# Fitting a nanobody to SCO1

How does a binder grip a surface that mixes oily and charged groups? This site on SCO1 protein from Burkholderiales offers helices bearing alanines, aromatic rings and glutamates, beside a loop containing an aspartate. Covering nonpolar atoms releases water, but burying polar ones is costly unless they find partners.

Target sequence: MTSERAGRRRWLGRLLGTAAVAVGGVWLAGCGETKPAFNGIDLTGADYAQGFDLPDQFGQRRTLADFRGKVVVVFFGYTQCPDVCPTSLAELAEAKRLLGADGERLQGIFISVDPERDTPEIMRAYMASFDPTFLALRATPEELPALAKAFKVYYKKVPGSTPTSYTMDHSAGSYVYDTQGRLRLYHRYGSGAQALASDVKRLLDEAR

Starting nanobody (VHH): EVQLVESGGGLVQAGGSLRLSCVASGITANLDFMAWYRQPPGNERDWVATIFGSRTTYADSVKGRFTVSRDNAKNTLYLQMNSLEPEDTATYYCWDIRKQIWGQGTLVTVSS

Folding the sequences together gives this model.
């Protein structure tokens, strides 16, 4: 009578051990984290585009620290840009709308590459035409080259037919900072509002 | 030289409608990037609506009541304003964003 009980315990122990390993292995493999890539290019840990200290269109000096708790999207452009800047700002405004209530935690920032024509008054009206909460920052002509170099942003004045009809060639992507002011993403021009809103939502969720 | 002239403002009862026009004169016929603003009495100029290409966007306070459109053949931007409220009382301006030119404004008064 005692040998049957010993045999059953050894048999049950083997079956339970085998089943536990198989179940654990299947679930880990089947539920393996498929961490989706961000829609933007991941710049986490990059040593450039680390911040700014510039006046906004209302004369207030701004740094990334002012926006702690928000995802910040920085775009370089100019108010007389024919298509790229207005398209990028319209997409940024739509991304903010797509976020619903979380849109209050998205800060759009436009940095002028054309400080001679982009006066604070012009920038106030220009930014408000996309979203009243968007800020425009302006370096002096003397500061701009160093700022652009620090961001790895290209810009160049391209002469037009008159002294005042020039255009600016410039980098057209956006830099995305998390709620702690850390550079995280680069969104190329034309990536779309949905792609940006999704990435912003993920960055906001990391801060929970 | 481009000029913008708004018209169609006036006195209207609450719940009423108005259609504002902004006529561009001069050599330009391109109204692809335009905005409407308003300045309530004693207040700053507020954004109302933007049209850029086929995209239209609206301030939350006017969404669903106001519609921006344009007629390129007439060089005219329109703002259709429905279900007007006393809080819509303001001078309304059109703005050519590319040329950075403002119109002179048209006064809208909404009585209760």
């Amino acid at each position: 009578m005692t040998s049957e009980r010993a045999g059953r315990r050894r048999w049950l122990g083997r079956l339970l051990g085998t089943a536990a390993v198989a179940v654990g292995g299947v679930w880990l493999a089947g539920c393996g984290e498929t961490k989706p890539a961000f829609n933007g290019i991941d710049l986490t840990g990059a040593d450039y585009a680390q911040g700014f200290d510039l006046p906004d269109q209302f004369g207030q000096r701004r740094t990334l620290a002012d926006f702690r708790g928000k995802v910040v999207v920085v775009f370089f452009g100019y108010t007389q840009c024919p298509d790229v800047c207005p398209t990028s700002l319209a997409e940024l405004a739509e991304a903010k709308r797509l976020l619903g209530a979380d849109g209050e935690r998205l800060q759009g920032i436009f940095i002028s590459v054309d400080p001679e024509r982009d006066t604070p008054e012009i920038m106030r009206a220009y930014m408000a035409s996309f979203d009243p909460t968007f800020l425009a920052l302006r370096a002096t002509p003397e500061e701009l080259p160093a700022l652009a170099k620090a961001f790895k942003v290209y810009y160049k004045k391209v002469p037009g037919s008159t002294p005042t009809s020039y255009t600016m060639d410039h980098s057209a992507g956006s830099y995305v900072y998390d709620t702690q002011g850390r550079l995280r993403l680069y969104h190329r021009y034309g990536s779309g509002a949905q792609a940006l809103a999704s990435d912003v939502k993920r960055l906001l969720d990391e801060a929970r | 030289e481009v000029q913008l002239v708004e018209s169609g403002g006036g006195l209207v009862q609450a719940g009423g409608s108005l259609r504002l026009s902004c006529v561009a004169s001069g050599i330009t016929a391109n109204l692809d990037f335009m905005a409407w603003y308003r300045q309530p009495p004693g207040n700053e100029r507020d954004w109302v609506a933007t049209i850029f290409g086929s995209r239209t966007t609206y301030a939350d306070s006017v969404k669903g009541r106001f519609t921006v459109s344009r007629d390129n053949a007439k060089n005219t931007l329109y703002l259709q304003m429905n279900s007007l409220e006393p809080e819509d009382t303001a001078t309304y301006y059109c703005w050519d964003i590319r040329k950075q030119i403002w119109g002179q404004g048209t006064l809208v008064t909404v009585s209760s």

Residues are numbered sequentially along each chain, without an antibody numbering scheme. All structures, and all verdicts on whether binding rises, falls or holds, come from computation rather than experiment. Each round makes one change to the template, the best design so far.

## The binder over the target's 122–130 helix

Problem: What happens when W95->V replaces a broad ring in the binder's CDR3 with a small branched side chain?

Solution: Binding is predicted to weaken greatly. W95 rests against the target's A125 and Y126, whereas the valine variant has no reliable modelled pose. Valine is probably too small to fill that space.

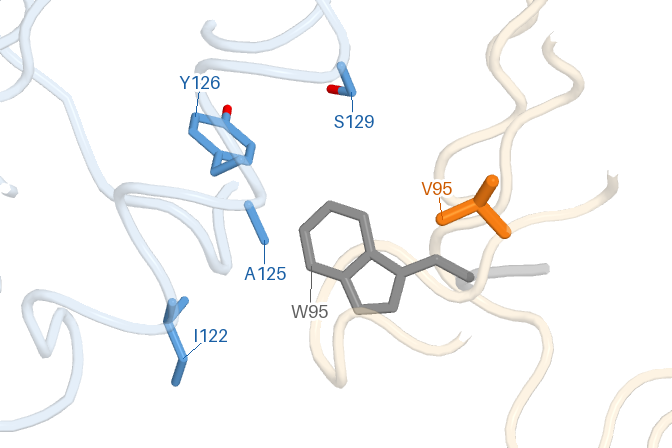
The W95->V site with target I122, A125, Y126 and S129, showing the old side chain in gray, the new in orange and target residues in blue. The close-ups each come from a single predicted structure, whose polar contacts are dashed; the discussion ignores those that don't recur across predictions.

Problem: How does T50->R, which puts a long cation in CDR2, fare?

Solution: It is computed to be strongly unfavorable. T50 hydrogen-bonds to the backbone of target S129, and with arginine the binder cannot be placed confidently. A spot so near the target's main chain may lack room for it.

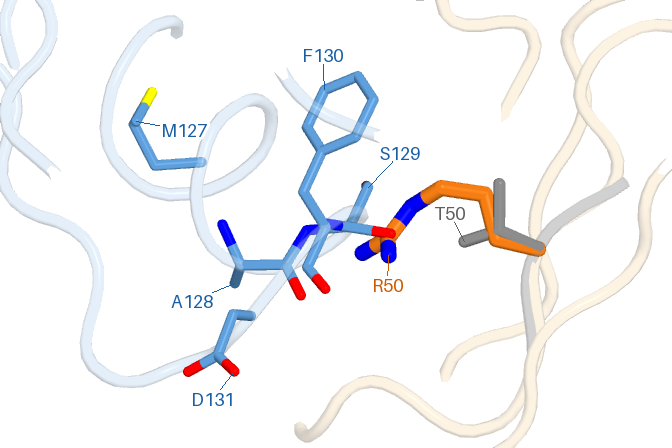
The T50->R variant overlaid on the earlier pose, with target M127, A128, S129, F130 and D131.

Problem: Does I97->M, exchanging one hydrophobic CDR3 residue for another, matter?

Solution: The change is predicted to weaken binding. I97 leans on target Y126, while the methionine variant yields no trustworthy pose. Isoleucine's stiffer, branched shape may suit the ring better than a flexible chain does.

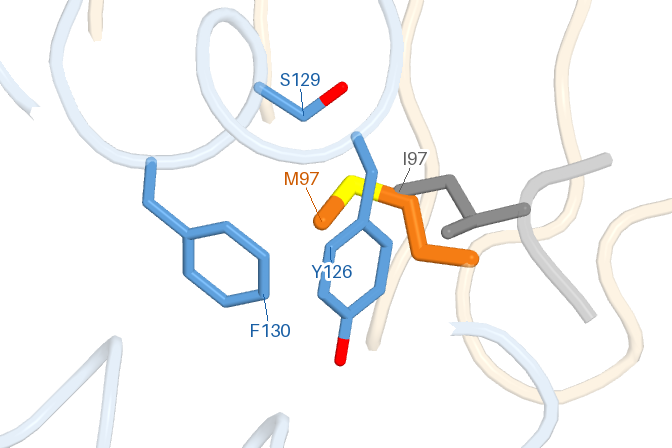
The I97->M site with target Y126, S129 and F130.

## CDR2 and the target's 83–94 stretch

Problem: What does G53->K do by giving a CDR2 glycine a charged side chain?

Solution: It is predicted to strengthen binding. Glycine has no lasting target contact, but lysine forms a salt bridge with D83 in the target's loop, a likely source of the gain. K53 joins the template.

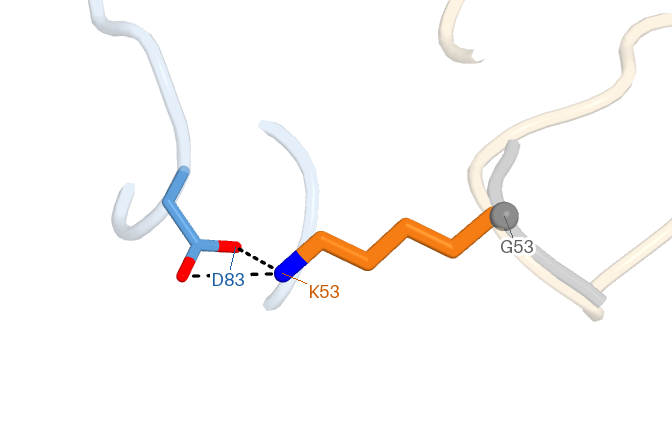
The G53->K site with target D83.

Problem: What follows from T57->L, which makes another CDR2 position larger and oilier?

Solution: This is computed to be favorable, and L57 is carried forward. Threonine only grazes target S129, whereas leucine covers a nonpolar patch of A90, A93 and F130.

Elsewhere, binder R55 gains a salt bridge with target E94, and binder R98 gains hydrogen bonds to the Q80–C81 segment, although framework Y37 loses its packing against A125. Leucine may help seat the whole interface.

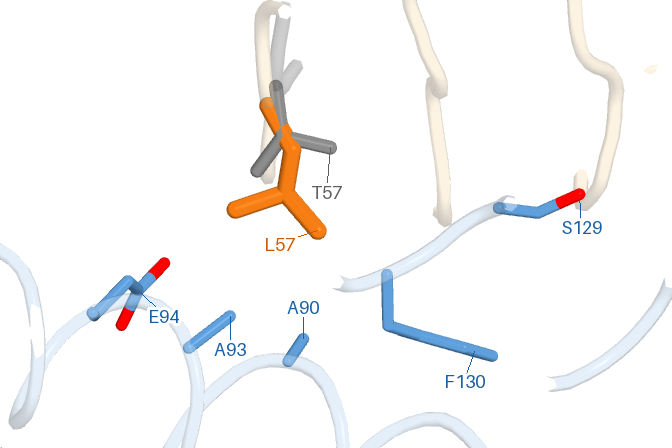
The T57->L site with target A90, A93, E94, S129 and F130.

Problem: And if L57->G removes that side chain altogether?

Solution: Predicted binding weakens sharply. Glycine leaves target A90, A93 and F130 without their partner, and binder R98 loses its hydrogen bond to the C81 backbone. The filled patch seems to steady distant contacts too.

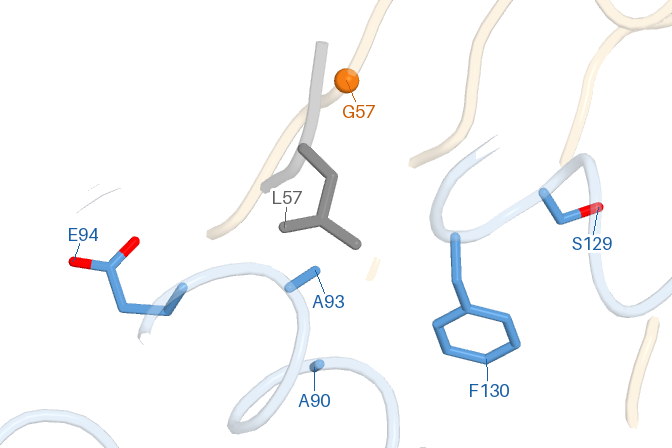
The L57->G site with target A90, A93, E94, S129 and F130.

## Side chains across the three CDRs

Problem: What is the effect of F33->V, which shrinks an aromatic residue in CDR1?

Solution: The computed effect is unfavorable. Phenylalanine spans target P86, Y126 and F130, while valine reaches only P86, so the ring's reach appears to matter. Binder R98 also loses its hydrogen bond to the P82 backbone, and new packing of I97 on S129 and R98 on C81 does not compensate.

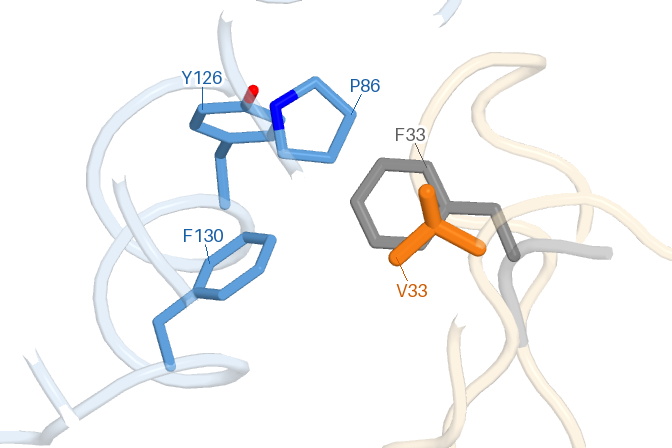
The F33->V site with target P86, Y126 and F130.

Problem: How does Q100->L, trading an amide for a hydrocarbon in CDR3, turn out?

Solution: It is predicted to weaken binding. Both glutamine and leucine lie against target I122, so the contacts do not explain the loss.

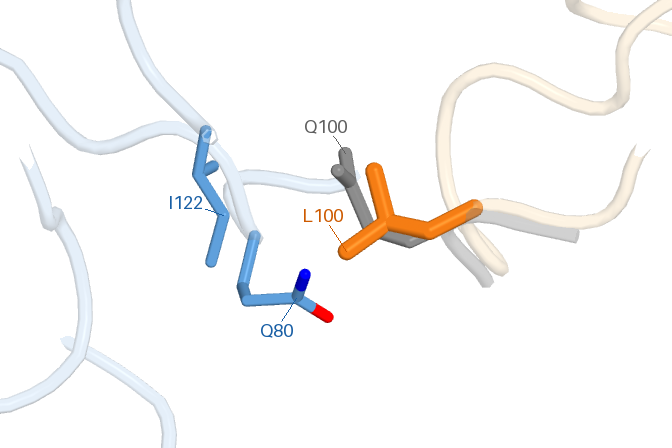
The Q100->L site with target Q80 and I122.

Problem: Back in CDR2, what happens when L57->A leaves just a methyl group?

Solution: The change is computed to be highly unfavorable. Like glycine, alanine makes no steady target contact, apparently falling short of A90, A93 and F130. Binder F33 slips off Y126 and R98 loses its hydrogen bonds to Q80 and C81, though Q100 gains one to target T79.

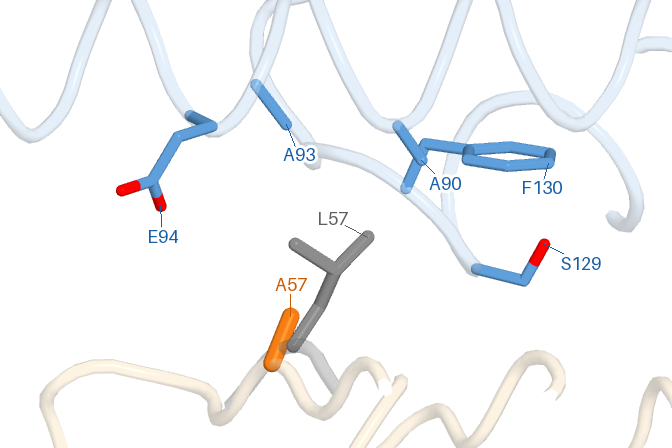
The L57->A site with target A90, A93, E94, S129 and F130.

Problem: What comes of R55->Y, swapping a CDR2 charge for a ring?

Solution: Predicted binding is essentially unchanged, and the template keeps R55. Arginine forms salt bridges with target E91 and E94. Tyrosine instead lies against A90 and E91, while binder L57 loses touch with A90. The new packing may roughly offset what is lost.

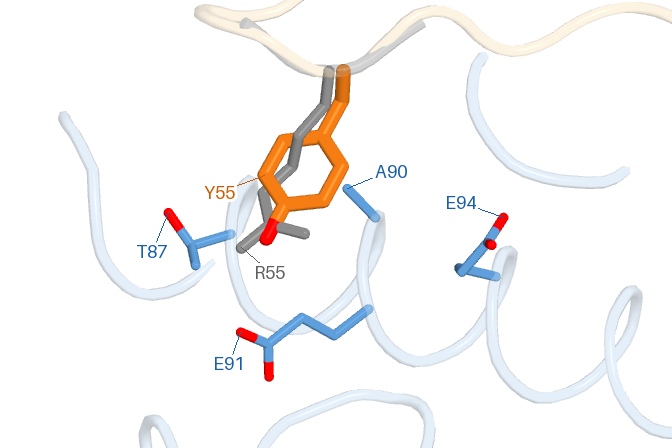
The R55->Y site with target T87, A90, E91 and E94.

Problem: How does L57->F, a larger hydrophobic residue at this CDR2 position, compare?

Solution: It is predicted to weaken binding substantially. Phenylalanine keeps target A90 and A93 but misses F130. Binder R55 loses its bridge to E94, and R98 its hydrogen bonds to Q80 and C81. Taken with threonine, glycine and alanine, this suggests that the patch selects for shape as well as oiliness.

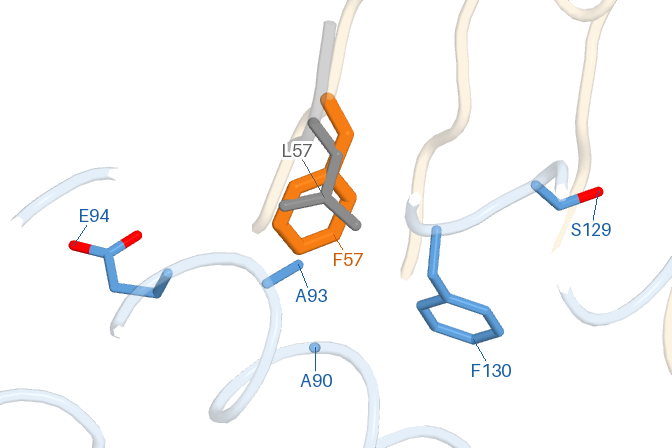
The L57->F site with target A90, A93, E94, S129 and F130.

Problem: What does W95->Y do by putting a smaller aromatic ring in CDR3?

Solution: Binding is predicted to strengthen, and Y95 enters the template. Tryptophan by now touches only target A125, as does tyrosine, but nearby binder I97 gains contact with S129. Tyrosine may let its neighbor settle closer while retaining the bulk that valine lacks.

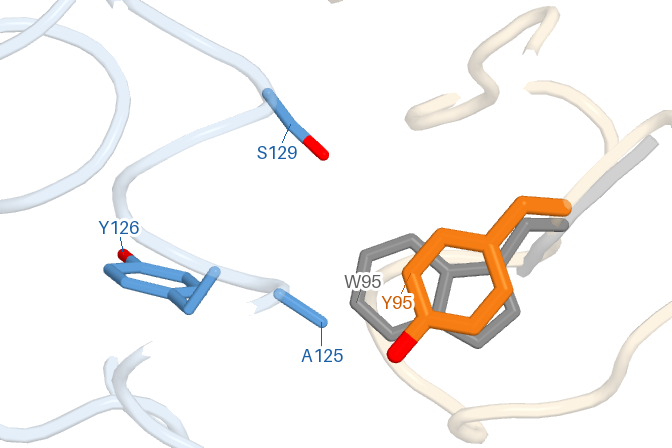
The W95->Y site with target A125, Y126 and S129.

## Around the target's 79–83 loop

Problem: What happens when R98->N makes a CDR3 side chain short and neutral?

Solution: The change is computed to be unfavorable. R98 hydrogen-bonds with target Q80 and the backbone of C81 and P82, and also rests on P82. Asparagine merely brushes this loop, probably for lack of reach, and a new hydrogen bond from binder Q100 to T79 does not make up the difference.

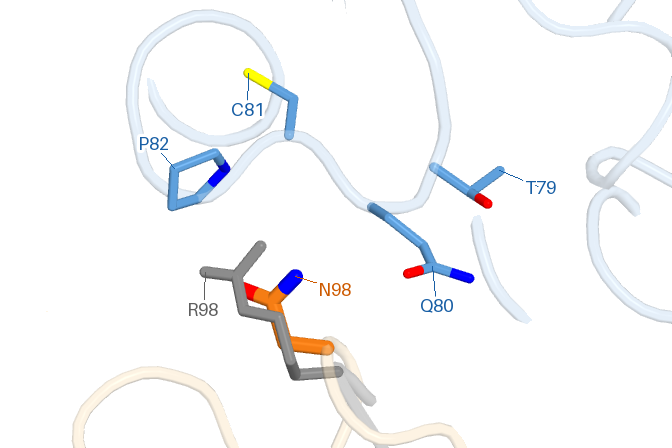
The R98->N site with target T79, Q80, C81 and P82.

Problem: In the present template, what does restoring the CDR2 glycine with K53->G do?

Solution: It is predicted to weaken binding. The salt bridge to target D83 disappears, as does that between binder R55 and E94. Lysine thus appears useful alongside L57 and Y95 as well.

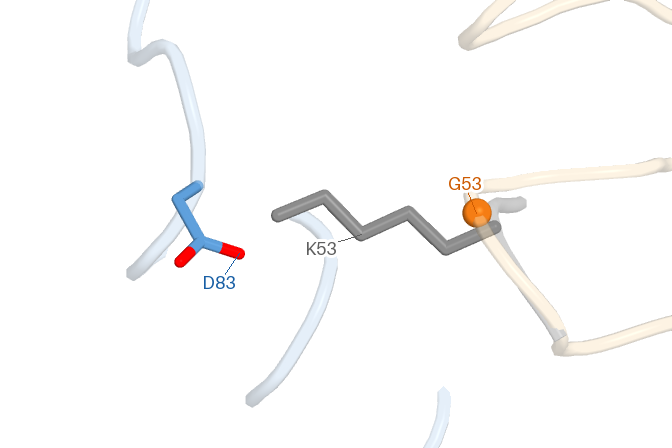
The K53->G site with target D83.

Problem: How much does F33->Y, adding a hydroxyl to the CDR1 ring, matter?

Solution: The computed result is strongly unfavorable. Tyrosine keeps target P86, touches P82, and hydrogen-bonds to D83 and the P82 backbone, but abandons Y126 and F130. Among other shifts, binder F52 leaves D83 and reaches A90, and R98 loses its bond to Q80.

The hydroxyl may draw the ring toward the loop. As with valine, losing the target's aromatic pair accompanies weaker predicted binding.

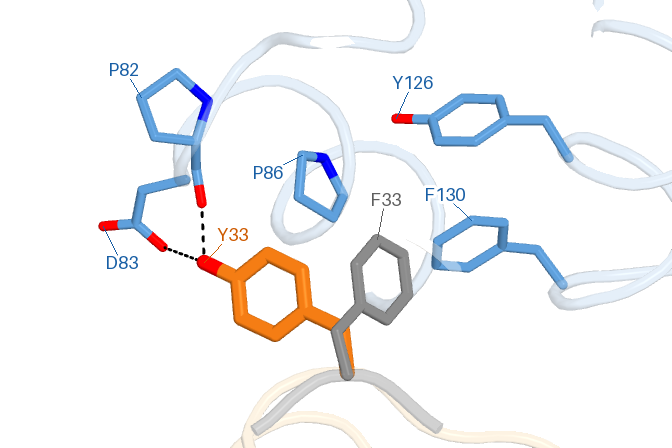
The F33->Y site with target P82, D83, P86, Y126 and F130.

## What this target wants

The best design combines G53->K, T57->L and W95->Y. It is predicted to bind far more strongly than the starting nanobody, with a confidently modelled interface.

Final sequence: EVQLVESGGGLVQAGGSLRLSCVASGITANLDFMAWYRQPPGNERDWVATIFKSRTLYADSVKGRFTVSRDNAKNTLYLQMNSLEPEDTATYYCYDIRKQIWGQGTLVTVSS

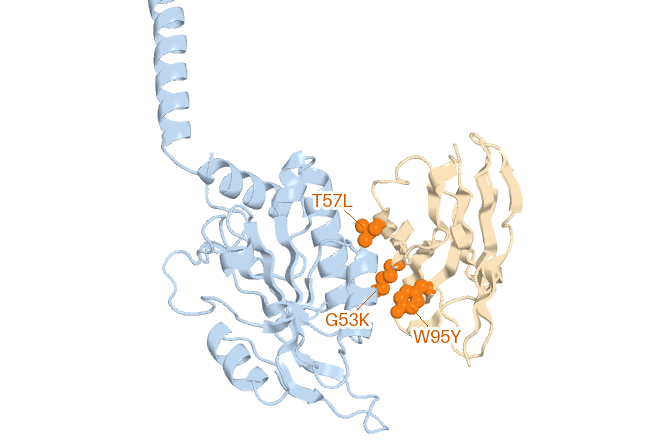
The whole final complex, with the target pale blue, the binder pale orange and side chains that differ from the start as orange spheres.

The predictions favor a closely fitted hydrophobic center. On the binder, that means phenylalanine at 33 against target P86, Y126 and F130, leucine at 57 over A90, A93 and F130, tyrosine at 95 on A125, and isoleucine at 97 against Y126 and S129. Compact T50 hydrogen-bonds to the S129 backbone, as do framework Y37 and W47, which are not varied here.

Around that center, they favor long, positively charged side chains: lysine at 53 for target D83 and arginine at 98 for the Q80–P82 loop. Position 55 accepts arginine or tyrosine, and glutamine is preferred to leucine at 100.

They disfavor shrinking binder positions 33, 53, 57 or 98, valine at 95, methionine at 97, and extra bulk in the form of R50 or F57. They also disfavor tyrosine at 33, whose new hydrogen bonds come at the expense of aromatic packing.